Substitutions in a nanobody modeled against a Lactobacillus DUF2513 domain-containing protein

Target, a DUF2513 domain-containing protein from Lactobacillus: MKLDQDCIRDVLLYLEQNLQNNRPLHLNAIVETDTLRKYDRETISSALSMLLDRGYIEGKPAPTLGFGMLDFIVDNVTMSGYNYLENIK

Starting nanobody, numbered sequentially along the chain: EVQLVESGGGLVQPGGSLRLSCAASGFTLRFYAMAWFRQAPGKEREGVSGILVGFGFPYYADSVKGRFTISSDNAKNTVYLQMNSLRPEDTAVYYCARANGFPFSLLSPSDYDYWGKGTLVTVSS

Computed backbone of the complex, before any changes:
């Protein structure tokens, strides 16, 4: 799947608006968000993976129960991530 | 362009060992989900082992748990599958795969986007 530039922007906007008090946000909950529902999980997770790889967010994987299922926890948007968002709004 | 090239397959006796390598090019092996799948003649492709590279988050199918070990070497841009205590039922073509994002399941082939051509492993006396 190619990176979706609209999805990247929309995910970063969502993270900016919803990472209050440094509370982490989970990929599997993010995909159920009304404003992001137009993107499938694969598209959202690819955006998060790019953002992580570029140092725009910080996060870690979280195991789901016992079957090789993945979740991903977004802990923070970095200063570079905020700067990137300002350039693509 | 993303390419995955498997090597290390061959003929081995039951109880033997092999190490498979998956050399990646066209991307830096860092924060990707990578997995090994296998397909025996007449059977569906099945997940063997997966790893979220960079985080050291491995998972194994029950049939290989304790016998196989997945690992990575970021300096060589390579993922490995160490296969010990091999059995005739391990005979298959082994494929390396990469997902674009974080797959819902590490061992689901439909969550993987890029595939190698495979390397044959034959376990026979």
């Amino acid at each position: 799947m190619k990176l979706d530039q609209d999805c990247i922007r929309d995910v970063l906007l969502y993270l900016e608006q919803n990472l209050q008090n440094n509370r982490p946000l989970h990929l599997n909950a993010i995909v159920e968000t009304d404003t992001l529902r137009k993107y499938d999980r694969e598209t959202i997770s690819s955006a998060l993976s790019m953002l992580l790889d570029r140092g725009y967010i910080e996060g870690k994987p979280a195991p789901t129960l016992g079957f090789g299922m993945l979740d991903f926890i977004v802990d923070n948007v970095t200063m570079s991530g905020y700067n990137y968002l300002e350039n693509i709004k | 362009e993303v390419q995955l090239v498997e090597s290390g397959g061959g003929l081995v006796q039951p109880g033997g060992s092999l190490r498979l390598s998956c050399a990646a090019s066209g991307f830096t092996l860092r924060f990707y989900a990578m997995a090994w799948f296998r397909q025996a003649p007449g059977k569906e492709r099945e997940g063997v082992s997966g790893i979220l590279v960079g985080f050291g988050f491995p998972y194994y199918a029950d049939s290989v748990k304790g016998r196989f070990t997945i690992s990575s070497d970021n300096a060589k841009n390579t993922v490995y599958l160490q296969m010990n205590s091999l059995r005739p039922e391990d005979t298959a073509v082994y494929y390396c795969a990469r997902a674009n994002g974080f797959p819902f399941s590490l061992l689901s082939p439909s969550d993987y986007d890029y595939w190698g051509k495979g390397t044959l492993v034959t376990v026979s006396s």

All structures here are computed, and every effect on binding is a prediction drawn from them, not a measurement.

The first candidate carries F57Y, Y59N, F102D and P103L and is predicted to bind less strongly than the reference, the best design so far (here the starting nanobody). In the reference, F102 of CDR3 packs against target L27, S45, L48, S49 and F72. A carboxylate plausibly suits that largely nonpolar site poorly, but the candidate has no reliable pose, and the substitutions cannot be separated.

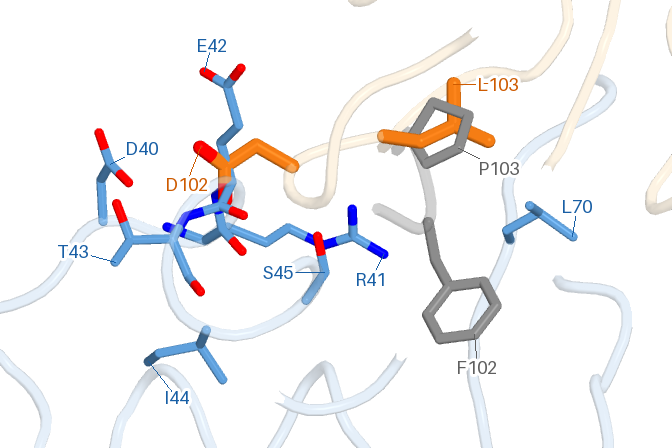
F102D and P103L, laid onto the earlier pose near target R41, S45 and L70, with old side chains gray, new ones orange and target residues blue. Throughout, dashed lines are the polar contacts of just the one model drawn; the text follows the consensus of the predictions, so the two can differ.

F55M with N100F reduces predicted target engagement. F55 of CDR2 originally rests on target L52, K60, P61 and F72, while N100 of CDR3 touches target M1. The pair removes a ring from one site and adds one at the other; without a dependable model, neither change can be singled out.

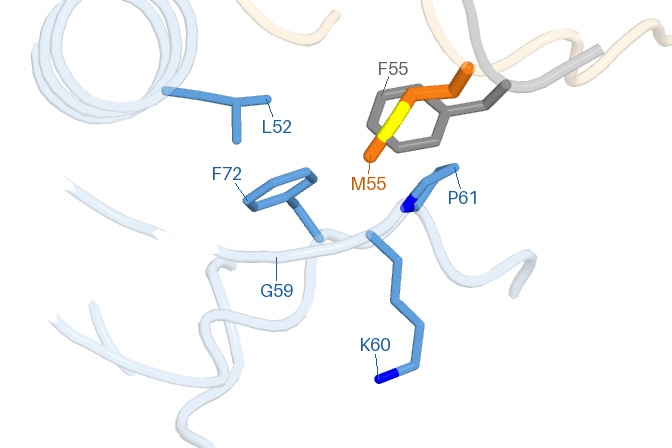
F55M beside target L52, K60, P61 and F72.

If F31I, F57M, G101P and D113Q are introduced, binding is expected to weaken. F31 of CDR1 packs on target L52 in the reference, and G101 lies just off target S45, S46 and S49, where proline could constrain CDR3. The candidate cannot be placed with confidence, so any benefit of removing the D113 charge near target E42 is hidden.

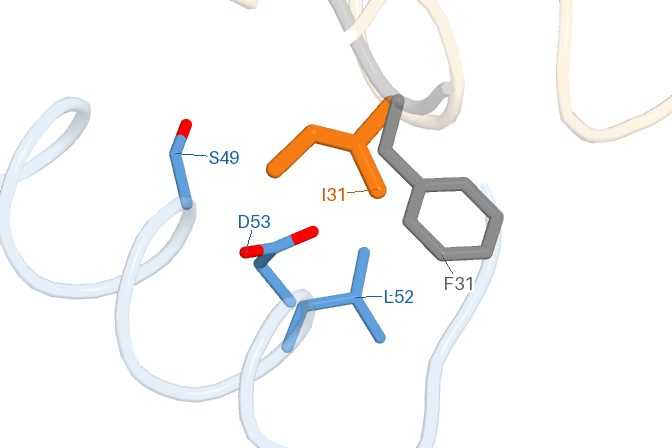
F31I near target S49, L52 and D53.

The candidate with N100D, F102L, S105T and L106Y is predicted to bind far less strongly than the reference. All lie in CDR3, where F102 and L106 normally form backbone hydrogen bonds, the former with target R41 and S45 and the latter with target G68. Altered side chains might unseat this loop, although no trustworthy pose shows how.

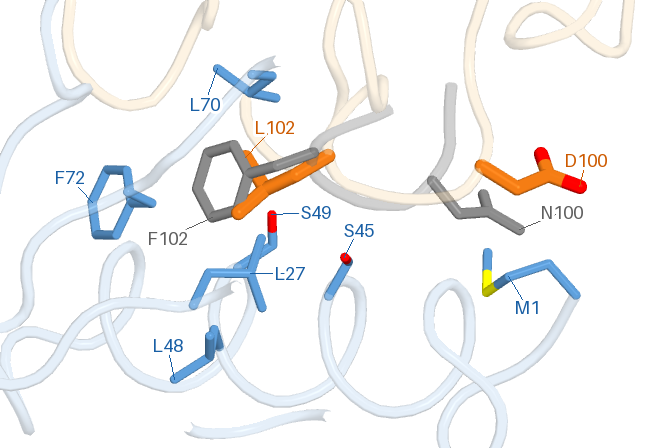
F102L and N100D with target M1, L27, S45, S49 and F72.

Modeled engagement falls with F31H, Y59V, F104L and S105R. In the reference, Y59 lies on target F67 and G68, and F104 covers target R41 and M69 while pairing its backbone with target L70. Losing aromatic surface may contribute, but the candidate's placement is too uncertain to tell.

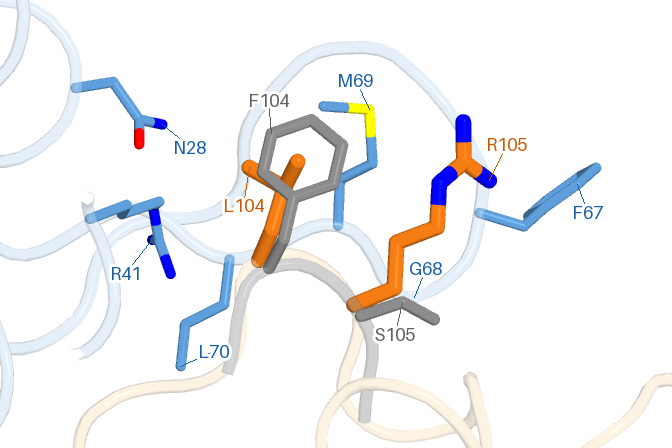
F104L and S105R near target R41, F67, G68 and M69.

Introducing F55Y, F102Q, F104L and S105G leaves predicted binding about unchanged. The nanobody, however, adopts a different pose: Y55 packs on target P61 and A62 and hydrogen-bonds to the A62 backbone, Q102 only grazes target T64 and L70, and L104 and G105 make no lasting contact. The tie therefore says little about tolerance in the original pose, and the reference is retained.

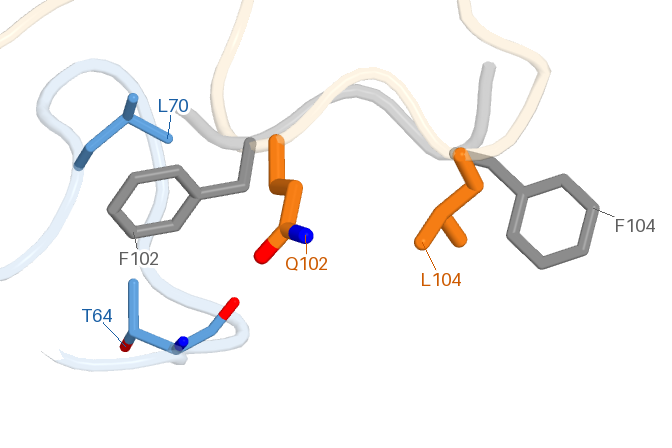
F102Q and F104L, with the old binder laid onto the new pose, near target T64 and L70.

The F102L, F104Y candidate is predicted to bind much more weakly than the reference. Leucine lacks the broad face that F102 presents to the target, and tyrosine adds a hydroxyl to the ring that lay against target R41 and M69. No credible pose emerges. Conservative as they look, at least one of these substitutions, or their combination, appears poorly tolerated.

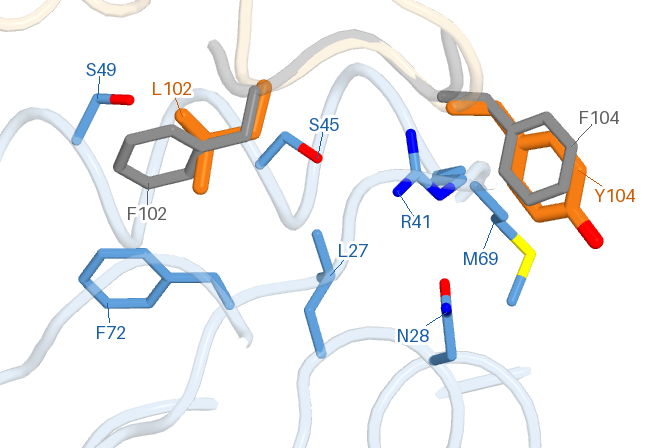
F102L and F104Y among target L27, R41, S45, M69 and F72.

G101V with L106G lowers computed engagement. Valine adds branched bulk close to target S45, S46 and S49, while glycine removes the side chain that packed on target L70. Crowding or lost packing could be responsible, but the modeled position is unreliable.

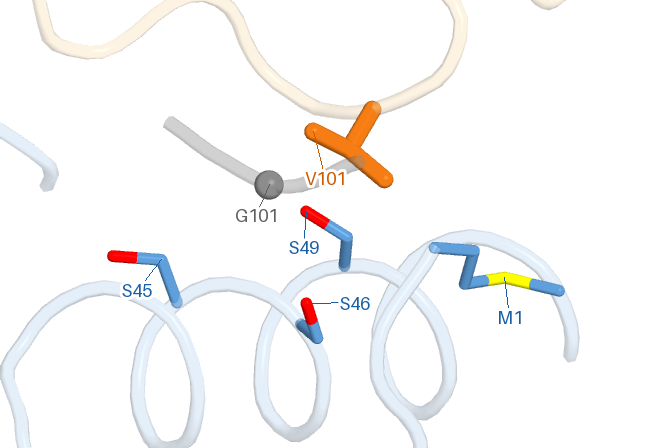
G101V facing target S45, S46 and S49.

With L29S, N100T, S105H and P109E, predicted binding improves, and this candidate becomes the reference. T100 leaves target M1 to pack on target S46, with a backbone hydrogen bond to target S49. H105 hydrogen-bonds to the backbone of target F67 and packs on target G68 and M69, which serine only brushed. S29 just reaches target D53, E109 stays clear of the target, and F55 loses target F72. The firmer CDR3 contacts are a likely source of the gain, though no substitution is isolated.

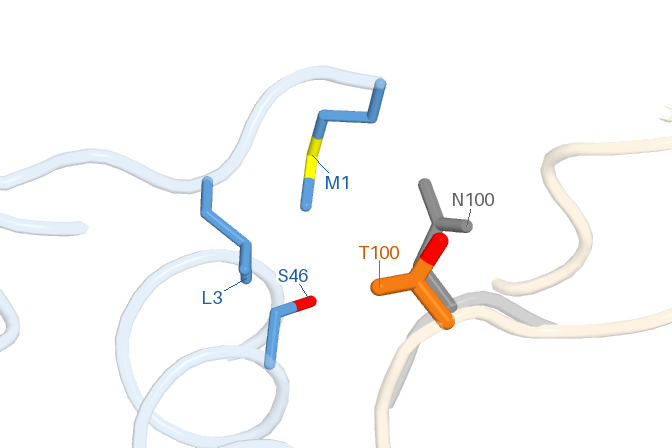
N100T near target M1, L3 and S46.

The candidate with F55L and Y59T is predicted to bind more strongly and is carried forward. Both CDR2 residues touch less: L55 keeps target P61 but loses target L52, and T59 keeps target G68 but loses target F67. Elsewhere, F31 gains target K60, F102 gains target P61 and F104 gains target N28. Smaller side chains may let the other loops settle closer, although size alone is insufficient, since earlier combinations containing M55, N59 or V59 fared worse.

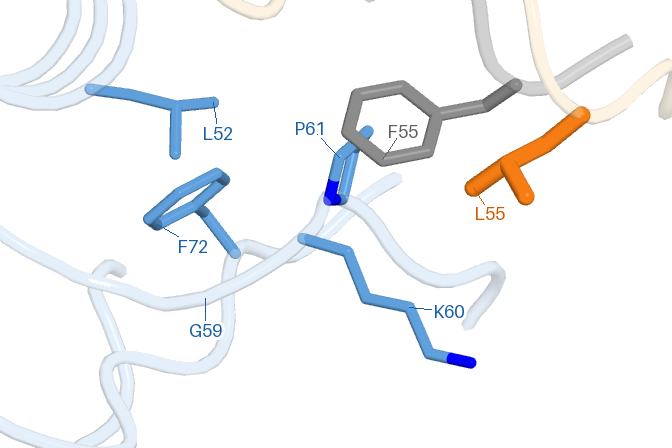
F55L with target L52, K60, P61 and F72.

T100V with L106F diminishes predicted engagement. V100 retains the contacts with target S46 and S49 and adds target M1, which D113 now also touches. F106 preserves the backbone bond to target G68 and packs on both G68 and L70 of the target. The contacts do not explain the decline; more contact is not necessarily better.

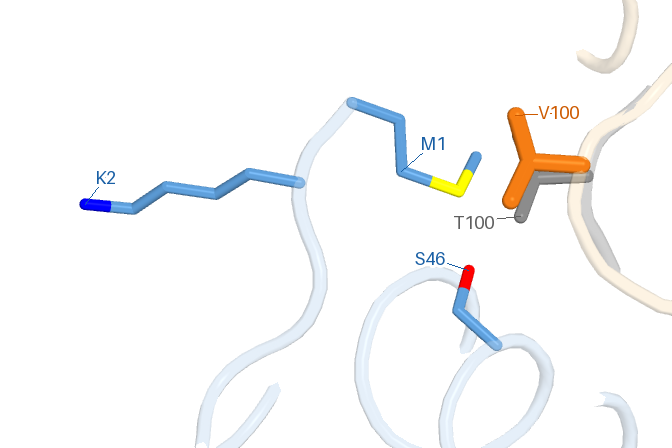
T100V beside target M1, K2 and S46.

If F57I and D113L are introduced, little change in binding is expected, and the reference stands. I57 packs on target P63 as phenylalanine did. L113 trades contact with target K2 for target M1 and removes a negative charge near target E42, while T100 switches from packing on target S46 to hydrogen-bonding with it. Relieving the apparent repulsion brings no net benefit in this pairing.

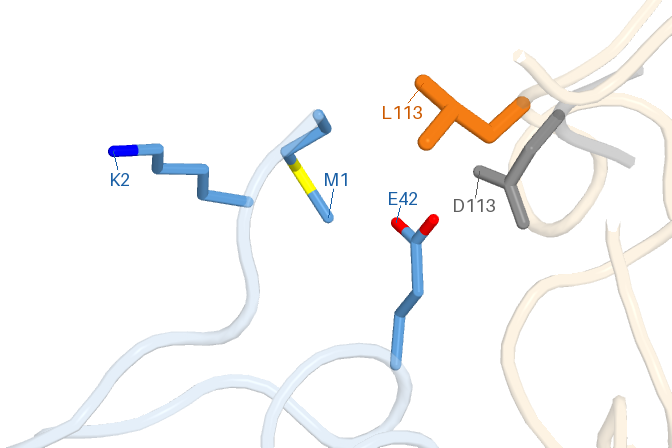
D113L near target M1, K2 and E42.

The R30V, F57W candidate is predicted to bind less strongly than the reference. Residue 30 of CDR1 remains at the fringe of target D53, and W57 extends from target P63 onto A62. Lost attraction between arginine and aspartate, or excess bulk at 57, could matter, but the contacts establish neither.

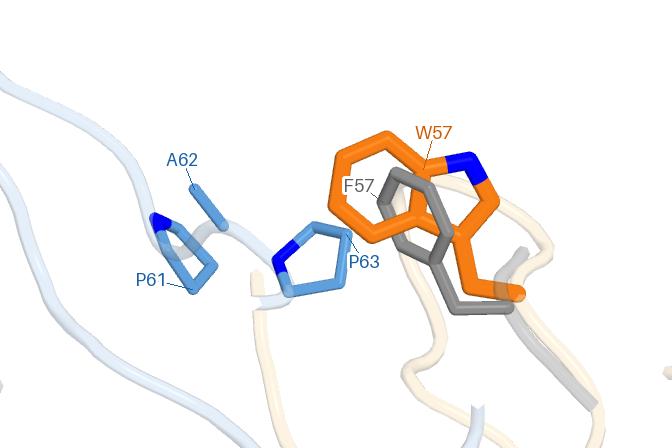
F57W against target P61, A62 and P63.

Computed engagement drops sharply with F31M, G101A, F102R and D113S. In the reference, F31 and F102 both lie on target P61, with F102 also against target S49 and F72. Rings pack well on proline, and replacing both, one with a charged side chain, plausibly undermines this patch. No convincing pose is available to check this.

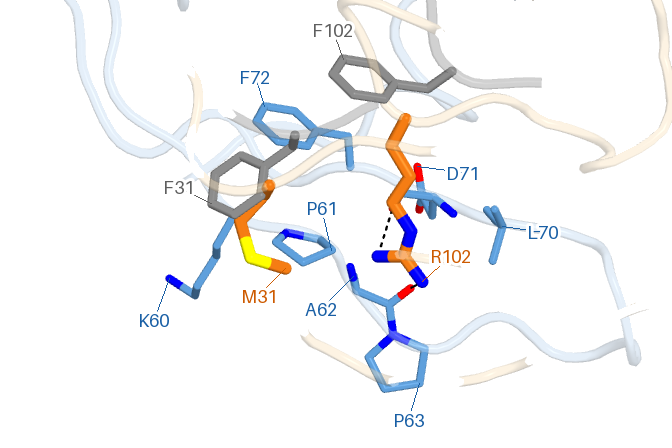
F102R and F31M around target K60, P61 and F72.

Introducing F57M and T100Q improves predicted binding, and both substitutions enter the reference. M57 keeps target P63 and reaches target L70, perhaps because its flexible chain adapts to both nonpolar residues. Q100 packs on target S46 and retains the backbone bond to target S49, as threonine did. Credit cannot be divided, but F57M also appeared in an earlier, poorer candidate, showing that a combination can fall short without every member being unsuitable.

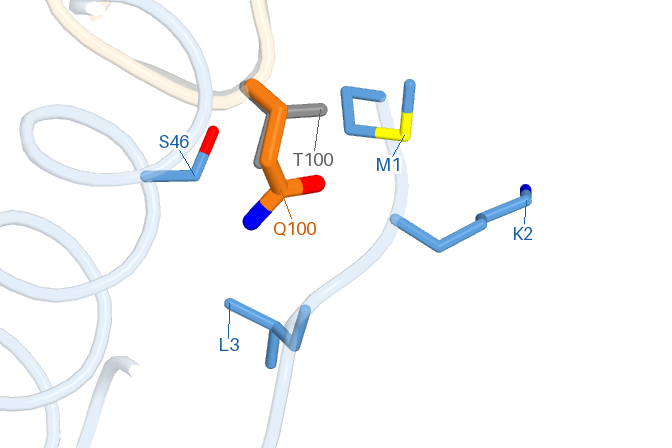
T100Q near target M1, L3 and S46.

The candidate with F31Y, T59E, G101Y and D113N is predicted to bind far more weakly than the reference. F31 had packed on target K60 and P61, T59 had touched target G68, and D113 had only skimmed target M1. A tyrosine at 101 may not fit beside target S45, S46 and S49, though the lack of a reliable pose leaves the cause open.

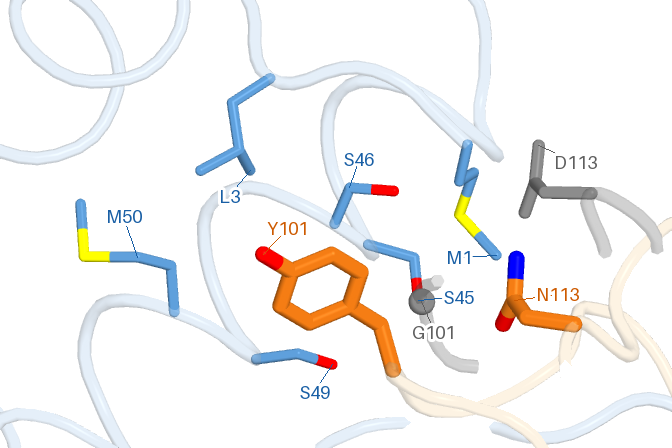
G101Y and D113N near target M1, S45, S46 and S49.

The best design overall carries L29S, F55L, F57M, Y59T, N100Q, S105H and P109E. It is predicted to bind far better than the starting nanobody, with moderate confidence in the modeled interface.

Final sequence: EVQLVESGGGLVQPGGSLRLSCAASGFTSRFYAMAWFRQAPGKEREGVSGILVGLGMPTYADSVKGRFTISSDNAKNTVYLQMNSLRPEDTAVYYCARAQGFPFHLLSESDYDYWGKGTLVTVSS

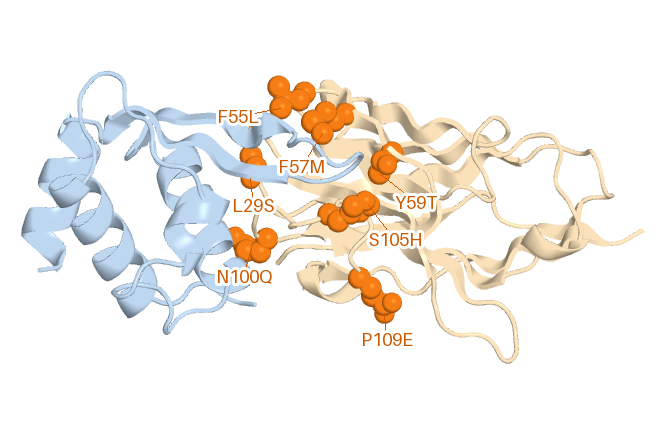
The final complex, with the target pale blue, the binder pale orange and side chains that differ from the start as orange spheres.

The predictions favor a binder anchored by CDR3. Phenylalanine is preferred at 102, against target S49, P61 and F72, and at 104, against target N28, R41 and M69. Backbone hydrogen bonds join binder 102 to target R41 and S45, and binder 104 and 106 to target L70 and G68, respectively. Around these, the favored residues are a neutral polar one at 100 (glutamine or threonine) beside target S46, glycine at 101, histidine at 105 bonding to the target F67 backbone, and leucine at 106.

Outside CDR3, the models favor F31 on target K60 and P61, and S29, which hydrogen-bonds to target D53 in the final design. CDR2 does best with medium-sized nonpolar residues (L52, L55 and M57) over target P61, P63 and L70, and a compact T59 at target G68.

The predictions argue against replacing F31, G101 or L106, as every candidate doing so fares worse, and against altering F102 or F104, which either weakens predicted binding or accompanies a different pose. Tryptophan at 57 and removal of the D113 charge show no advantage in the combinations tried. Because substitutions always come in groups, each single-position preference remains an inference.